# Nanobody designs against ribosomal protein uL22

The target is large ribosomal subunit protein uL22 from Phycisphaerae.

Target sequence: MPYTNVHRGARISPTKVRPVMDLIRSKPIDQADSILRMCKRRAAVYILRALDAARENARSAGDLTSDQMRRLVVSDARVDSGPTMKRFQPKDRGRAHAIKKRTSHITIAVDVK

Starting nanobody, numbered sequentially along the chain: QVKLQQSGGGLVQPGGSLRLSCAASESISNALSMGWYRQAPGNQRELVATIRIGDYIGYADSVKGRFTISRDNAKNTVYLQMNNLEPGDTAVYYCNLSYETDDDDTIDYWGQGTQVTVSS

Modelled complex:
Amino acid sequence: MPYTNVHRGARISPTKVRPVMDLIRSKPIDQADSILRMCKRRAAVYILRALDAARENARSAGDLTSDQMRRLVVSDARVDSGPTMKRFQPKDRGRAHAIKKRTSHITIAVDVK
Amino acid sequence: QVKLQQSGGGLVQPGGSLRLSCAASESISNALSMGWYRQAPGNQRELVATIRIGDYIGYADSVKGRFTISRDNAKNTVYLQMNNLEPGDTAVYYCNLSYETDDDDTIDYWGQGTQVTVSS
Repeated sequence: MPYTNVHRGARISPTKVRPVMDLIRSKPIDQADSILRMCKRRAAVYILRALDAARENARSAGDLTSDQMRRLVVSDARVDSGPTMKRFQPKDRGRAHAIKKRTSHITIAVDVK
Repeated sequence: QVKLQQSGGGLVQPGGSLRLSCAASESISNALSMGWYRQAPGNQRELVATIRIGDYIGYADSVKGRFTISRDNAKNTVYLQMNNLEPGDTAVYYCNLSYETDDDDTIDYWGQGTQVTVSS
């Protein structure tokens, strides 16, 4: 039974998240954790939060032994497009520039291998 | 613009210890990440240790258990404690701070580098 966390509305575009997701898909959770901690990309922080929450969901369910917790694997790592927001951002002495702020829904699931 | 001043390098025998410091001219509490890189002659610069926002800490496999990264937000300083040094740790060490920009991008600041030499 997979243990899942979804981080909705992450303030990062899906195109920046996908390459980092590809690095951890199907990896043992400890290896995925190490990859993300050493990855400089901002996306890694959002993915780490989701991974940590998925691991904690697995722990708090109480169904797994310590050995099984160590054997968790990233069984799903996907990003979906969230809402796109149009914002006016001041840049030069009060002038506003229209920008689009893309968001992502980040899904991480872990399961015993 | 953030300026990073490094200190603490030098020559040490194998098995010895050094503590590197990196003092920032602005607050580090808002940094997305802070870290230490090293570069030996003829090699690419490699990430050695990092603290990410949320206090996620990472180490290169080659230094796990021997190096410890830490920070002091009150002093705006990042540290690298290096224990049980080996000749393979010989390199110029650089500190790095990354901040988020207005465009949801990042900007990196680098220290000047400090030489660490481990020789028998």

All structures and binding effects here come from computation, not from measurement.

## D108→Q

D108→Q underperforms the starting design in silico. In CDR3, D108 forms a salt bridge with target K40. Glutamine can hydrogen-bond but has no charge, and the variant finds no reliable pose, which suggests that the charge pairing matters.

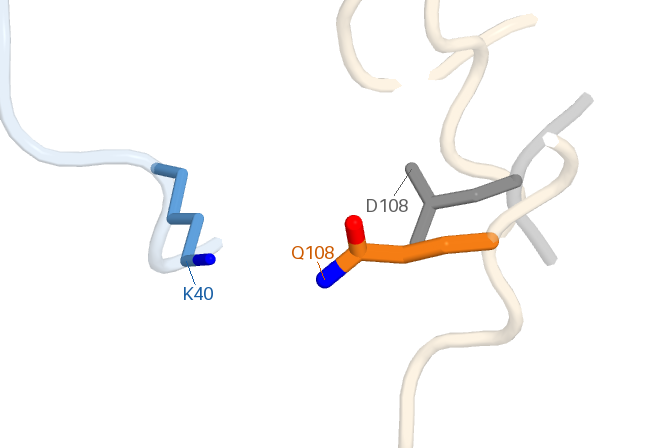
D108→Q beside target K40, with the old side chain gray, the new one orange and target residues blue. Here and below, any dashes link polar atoms that lie close in one sampled model; some don't hold up in repeat predictions, and the text doesn't count them.

## I57→N/D102→M

With I57→N/D102→M, the modelled interface deteriorates. Position 57 in CDR2 keeps its backbone hydrogen bond to target R37, and position 102 in CDR3 keeps its own to target K101. Binder S98 gains a hydrogen bond to target K40, while binder I53 loses its packing against target V45. That lost nonpolar contact may contribute, but neither swap can be singled out.

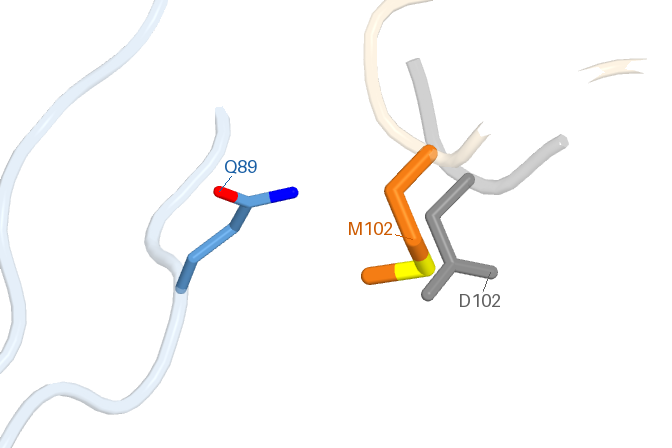
D102→M, shown with target Q89.

## Y56→K/S98→Q

Y56→K/S98→Q is predicted to be very harmful. Y56 in CDR2 lies against target R37 and L48, while S98 in CDR3 only grazes target K40. The variant has no dependable pose. Replacing a broad ring with a positive chain beside an arginine is a plausible cause, though the larger residue at 98 could also interfere.

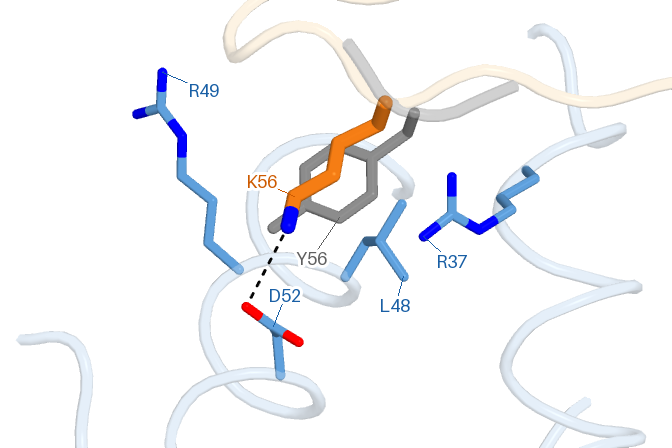
Y56→K among target R37, L48, R49 and D52.

## Y56→L/G58→F

Y56→L/G58→F falls far short of the running best in silico, and its placement on the target is uncertain. Leucine keeps position 56 hydrophobic but lacks the flat ring that meets target R37 and L48. Phenylalanine adds bulk in CDR2 where G58 only brushes target R37 and M38. Lost packing, crowding or both could be responsible.

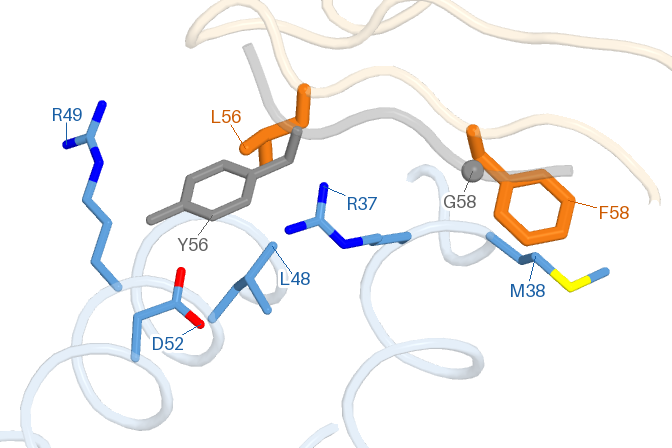
Y56→L/G58→F with target R37, M38, L48, R49 and D52.

## Y56→G

The modelled interface deteriorates sharply with Y56→G. Glycine removes the side chain that rests on target R37 and L48, and no convincing pose remains. Because this swap comes alone, it shows that losing the tyrosine is enough for a large predicted penalty.

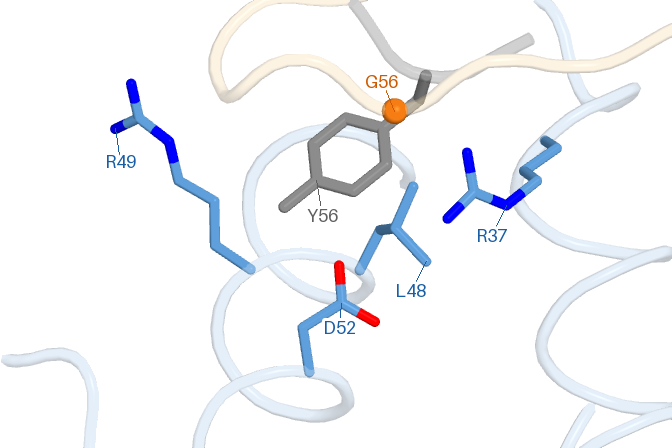
Y56→G near target R37, L48, R49 and D52.

## D108→N

D108→N is predicted to be harmful. Asparagine is close to aspartate in size and shape but cannot form the salt bridge to target K40, and the model fails to settle on a pose. Two neutral amides have now underperformed here, pointing to the negative charge as the useful feature.

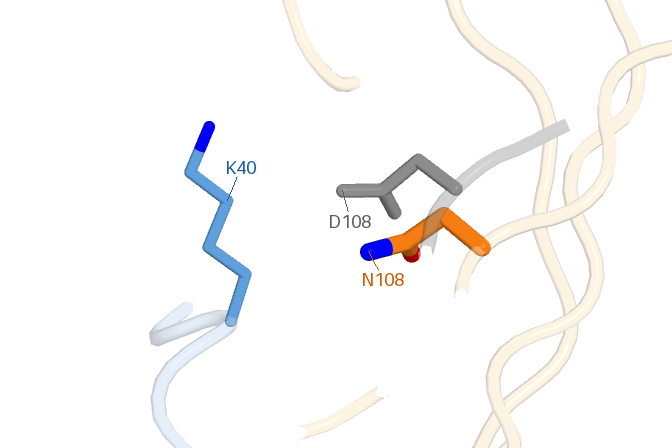
D108→N next to target K40.

## R52→L

R52→L outperforms the starting design by a wide margin in silico and becomes the running best. In CDR2, R52 hydrogen-bonds to the backbone of target C39 and lies against target K40 and V45. Leucine gives up that bond and packs against target R37 and V45. Binder S33 also gains contact with target K40, and binder Y56 with target V45.

The likely explanation is twofold: a positive charge leaves an already basic patch, and a compact nonpolar side chain suits V45 and the hydrocarbon stem of R37. Here, giving up a hydrogen bond can be a good trade.

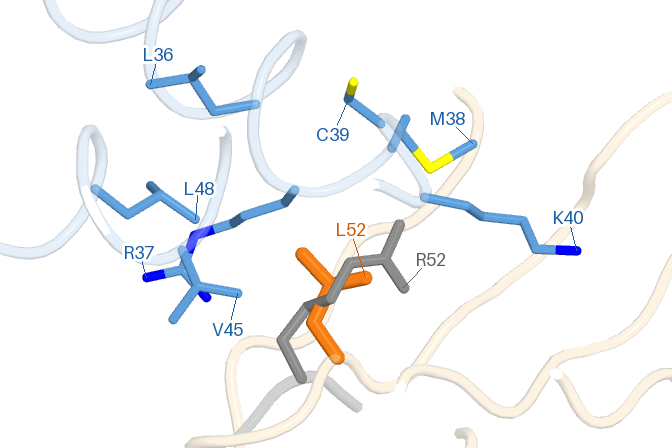
R52→L amid target L36, R37, M38, C39, K40, V45 and L48.

## S33→E/E100→Q

Added to the L52 design, S33→E/E100→Q is predicted to do substantial harm. S33 in CDR1 touches target K40, and E100 in CDR3 both packs against target R42 and forms a salt bridge with it. No trustworthy pose emerges. Neutralizing E100 may cost an anchor, or glutamate may be too large for position 33 despite the nearby lysine.

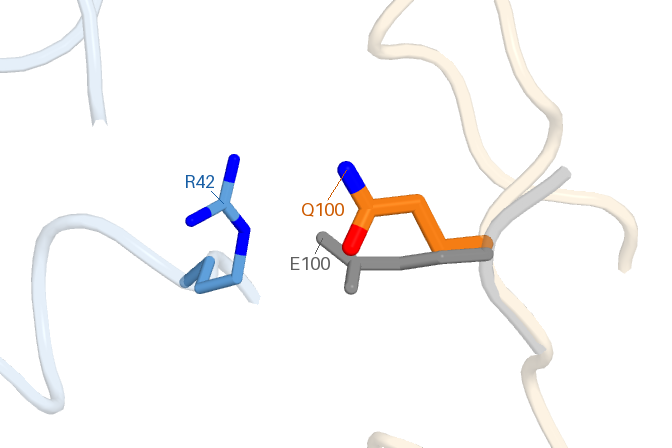
E100→Q beside target R42, with the variant laid onto the earlier design's pose.

## D104→G

D104→G is predicted to be harmless but brings no gain, so it is not kept. In the running best, this CDR3 aspartate forms a salt bridge with target K16, which glycine hardly reaches. Unlike the charge pair at binder position 108, this one appears dispensable.

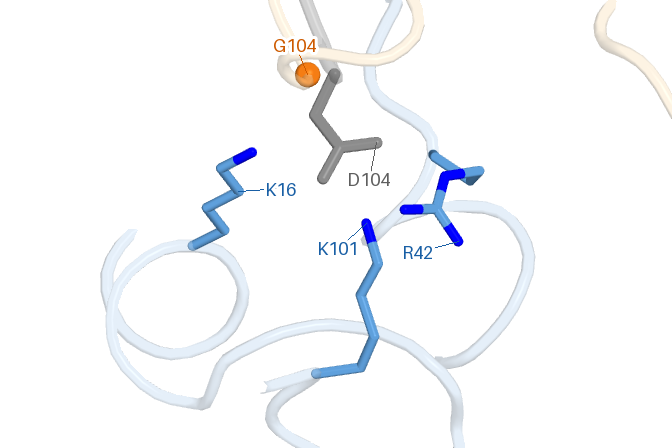
D104→G with target K16, R42 and K101.

## L52→I/D104→E

L52→I/D104→E underperforms badly in silico. Isoleucine retains the contact with target V45 but loses the one with R37. At 104, the salt bridge to target K16 gives way to a backbone hydrogen bond. Since glycine is tolerated at 104, suspicion falls on isoleucine, which branches closer to the backbone than leucine. A cost from the longer glutamate cannot be excluded.

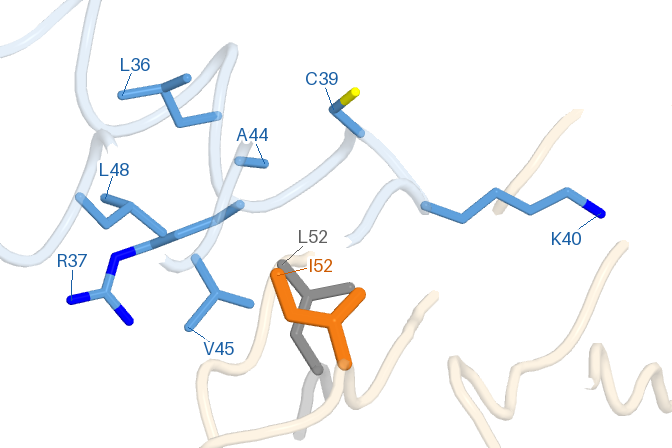
L52→I among target L36, R37, C39, K40, A44, V45 and L48.

## Y56→R/N96→H

Under Y56→R/N96→H, the modelled interface deteriorates severely, leaving no well-defined pose. In the running best, Y56 spans target R37, V45, L48 and R49 and hydrogen-bonds to target D52. N96 in CDR3 hydrogen-bonds to target K40. Arginine brings positive charge near two target arginines, and histidine may not fit beside the lysine, so either could contribute.

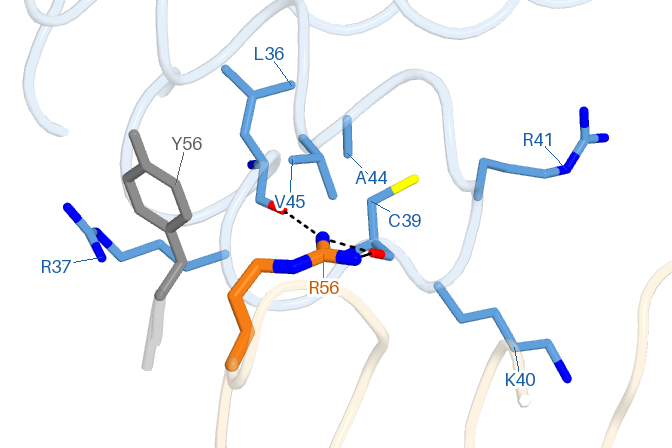
Y56→R with target L36, R37, C39, K40, R41, A44 and V45.

## L52→Y/S98→Y

L52→Y/S98→Y underperforms the running best in silico. Y52 keeps the packing against target R37 and V45, adds K40, and hydrogen-bonds to the backbone of target R37 and C39. At 98, a hydrogen bond to target K40 becomes a packing contact.

Elsewhere, binder L32 gains contact with target R41, and binder E100 bonds to the backbone of target R42. Binder S33 loses target K40, however, and binder T50 loses target M38. The two rings may displace well-fitted neighbours, although the contacts alone do not settle the cause.

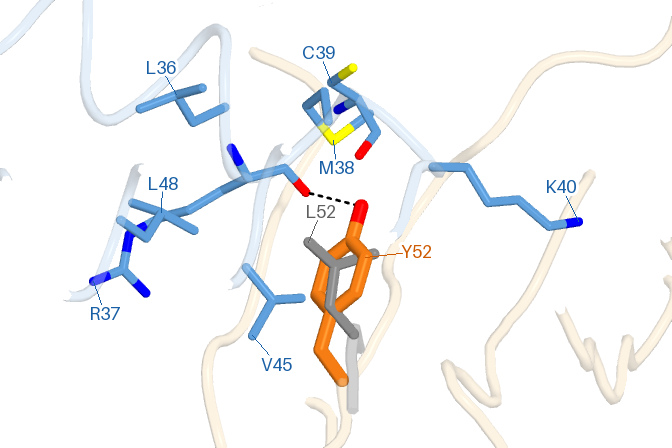
L52→Y amid target L36, R37, M38, C39, K40, V45 and L48.

## D108→R

D108→R is predicted to be strongly harmful, and the variant cannot be placed with confidence. The swap replaces the salt-bridge partner of target K40 with a larger, positively charged side chain. Likely repulsion fits the pattern of the neutral swaps: this position favors an acid.

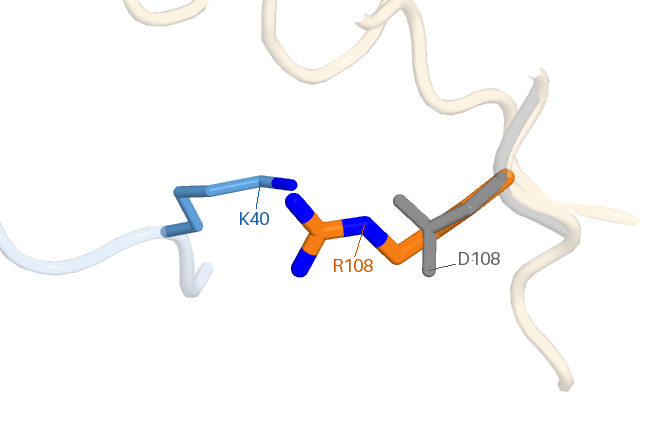
D108→R beside target K40, with the variant laid onto the earlier design's pose.

## D103→G

The modelled interface is essentially unchanged by D103→G, and the running best stays. D103 in CDR3 has no persistent target contact, and glycine only skims target K101. This aspartate seems to contribute little, even against a basic surface.

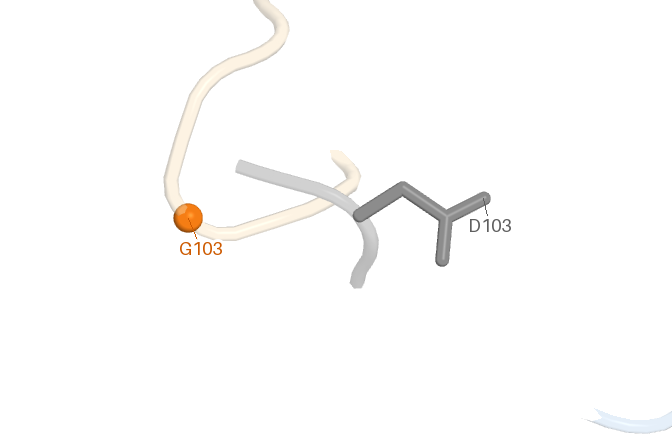
D103→G, with the old binder laid onto the new pose and no target residue close enough to draw.

## S33→A/D55→G

With S33→A/D55→G, the modelled interface improves, and both swaps join L52 in the running best. Alanine at 33 packs against target K40 as serine does, while neither residue at 55 in CDR2 holds a lasting target contact. The contacts therefore do not explain the gain. Alanine may suit the lysine's hydrocarbon stem, or glycine may ease the turn preceding binder Y56, but neither swap is tested alone.

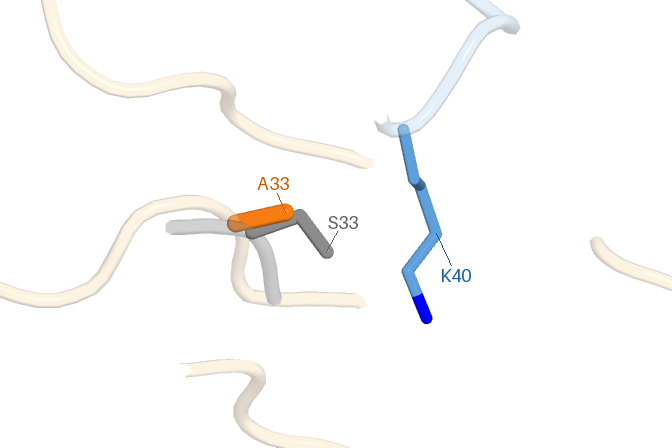
S33→A against target K40.

## Y56→M

Y56→M is predicted to be harmful. Methionine still packs against target V45, L48 and R49, but loses both the contact with target R37 and the hydrogen bond to target D52. A flexible hydrophobic chain apparently does only part of the job of tyrosine's ring and hydroxyl.

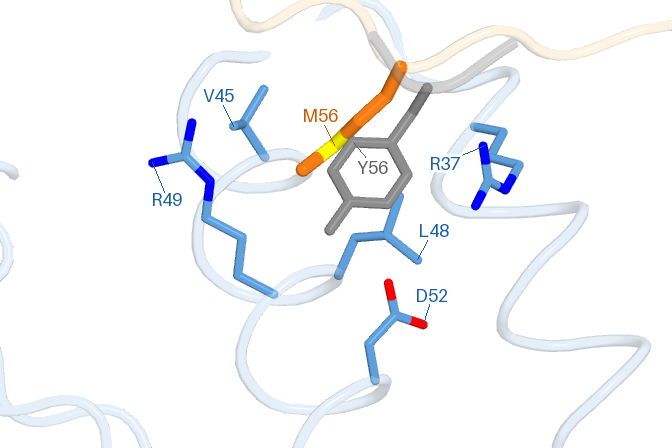
Y56→M among target R37, V45, L48, R49 and D52.

## The resulting design

The best design overall carries S33→A/R52→L/D55→G. It far outperforms the start in silico, and its interface is predicted with confidence.

Final sequence: QVKLQQSGGGLVQPGGSLRLSCAASESISNALAMGWYRQAPGNQRELVATILIGGYIGYADSVKGRFTISRDNAKNTVYLQMNNLEPGDTAVYYCNLSYETDDDDTIDYWGQGTQVTVSS

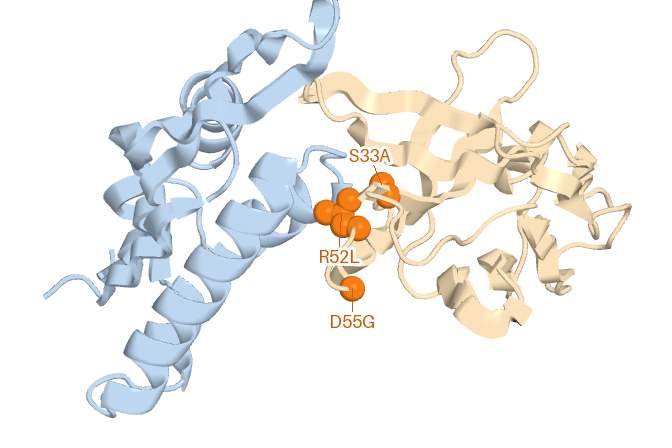
The final complex, with the target pale blue, the binder pale orange and the side chains that differ from the start as orange spheres.

## What this target wants from a binder

The predictions favor nonpolar packing by CDR2 on the helical surface around target R37, V45 and L48. Leucine is the preferred residue at binder position 52, clearly ahead of arginine, and designs with isoleucine or tyrosine there also trail, though each carries a second swap. Position 56 favors tyrosine, which covers this surface and reaches target D52; every design that replaces it underperforms. Binder I57 adds a backbone hydrogen bond to target R37, and binder L47 and T50 pack against target M38.

Around the target's loop residue K40, the models favor aspartate at binder 108, supported by hydrogen bonds from binder Y37, N96 and S98 and by a small residue at 33, with alanine there and glycine at 55 as the best pairing tried. Binder L32 and E100 engage target R42, so an acid at 100 is worth keeping, although its role is not isolated. Positions 103 and 104 each tolerate glycine.

The predictions argue against positive charge at binder 52 or 108, a neutral amide at 108 and any of the tested replacements for Y56. Judging from paired swaps alone, they also counsel caution with larger side chains at 33, 58, 96 and 98.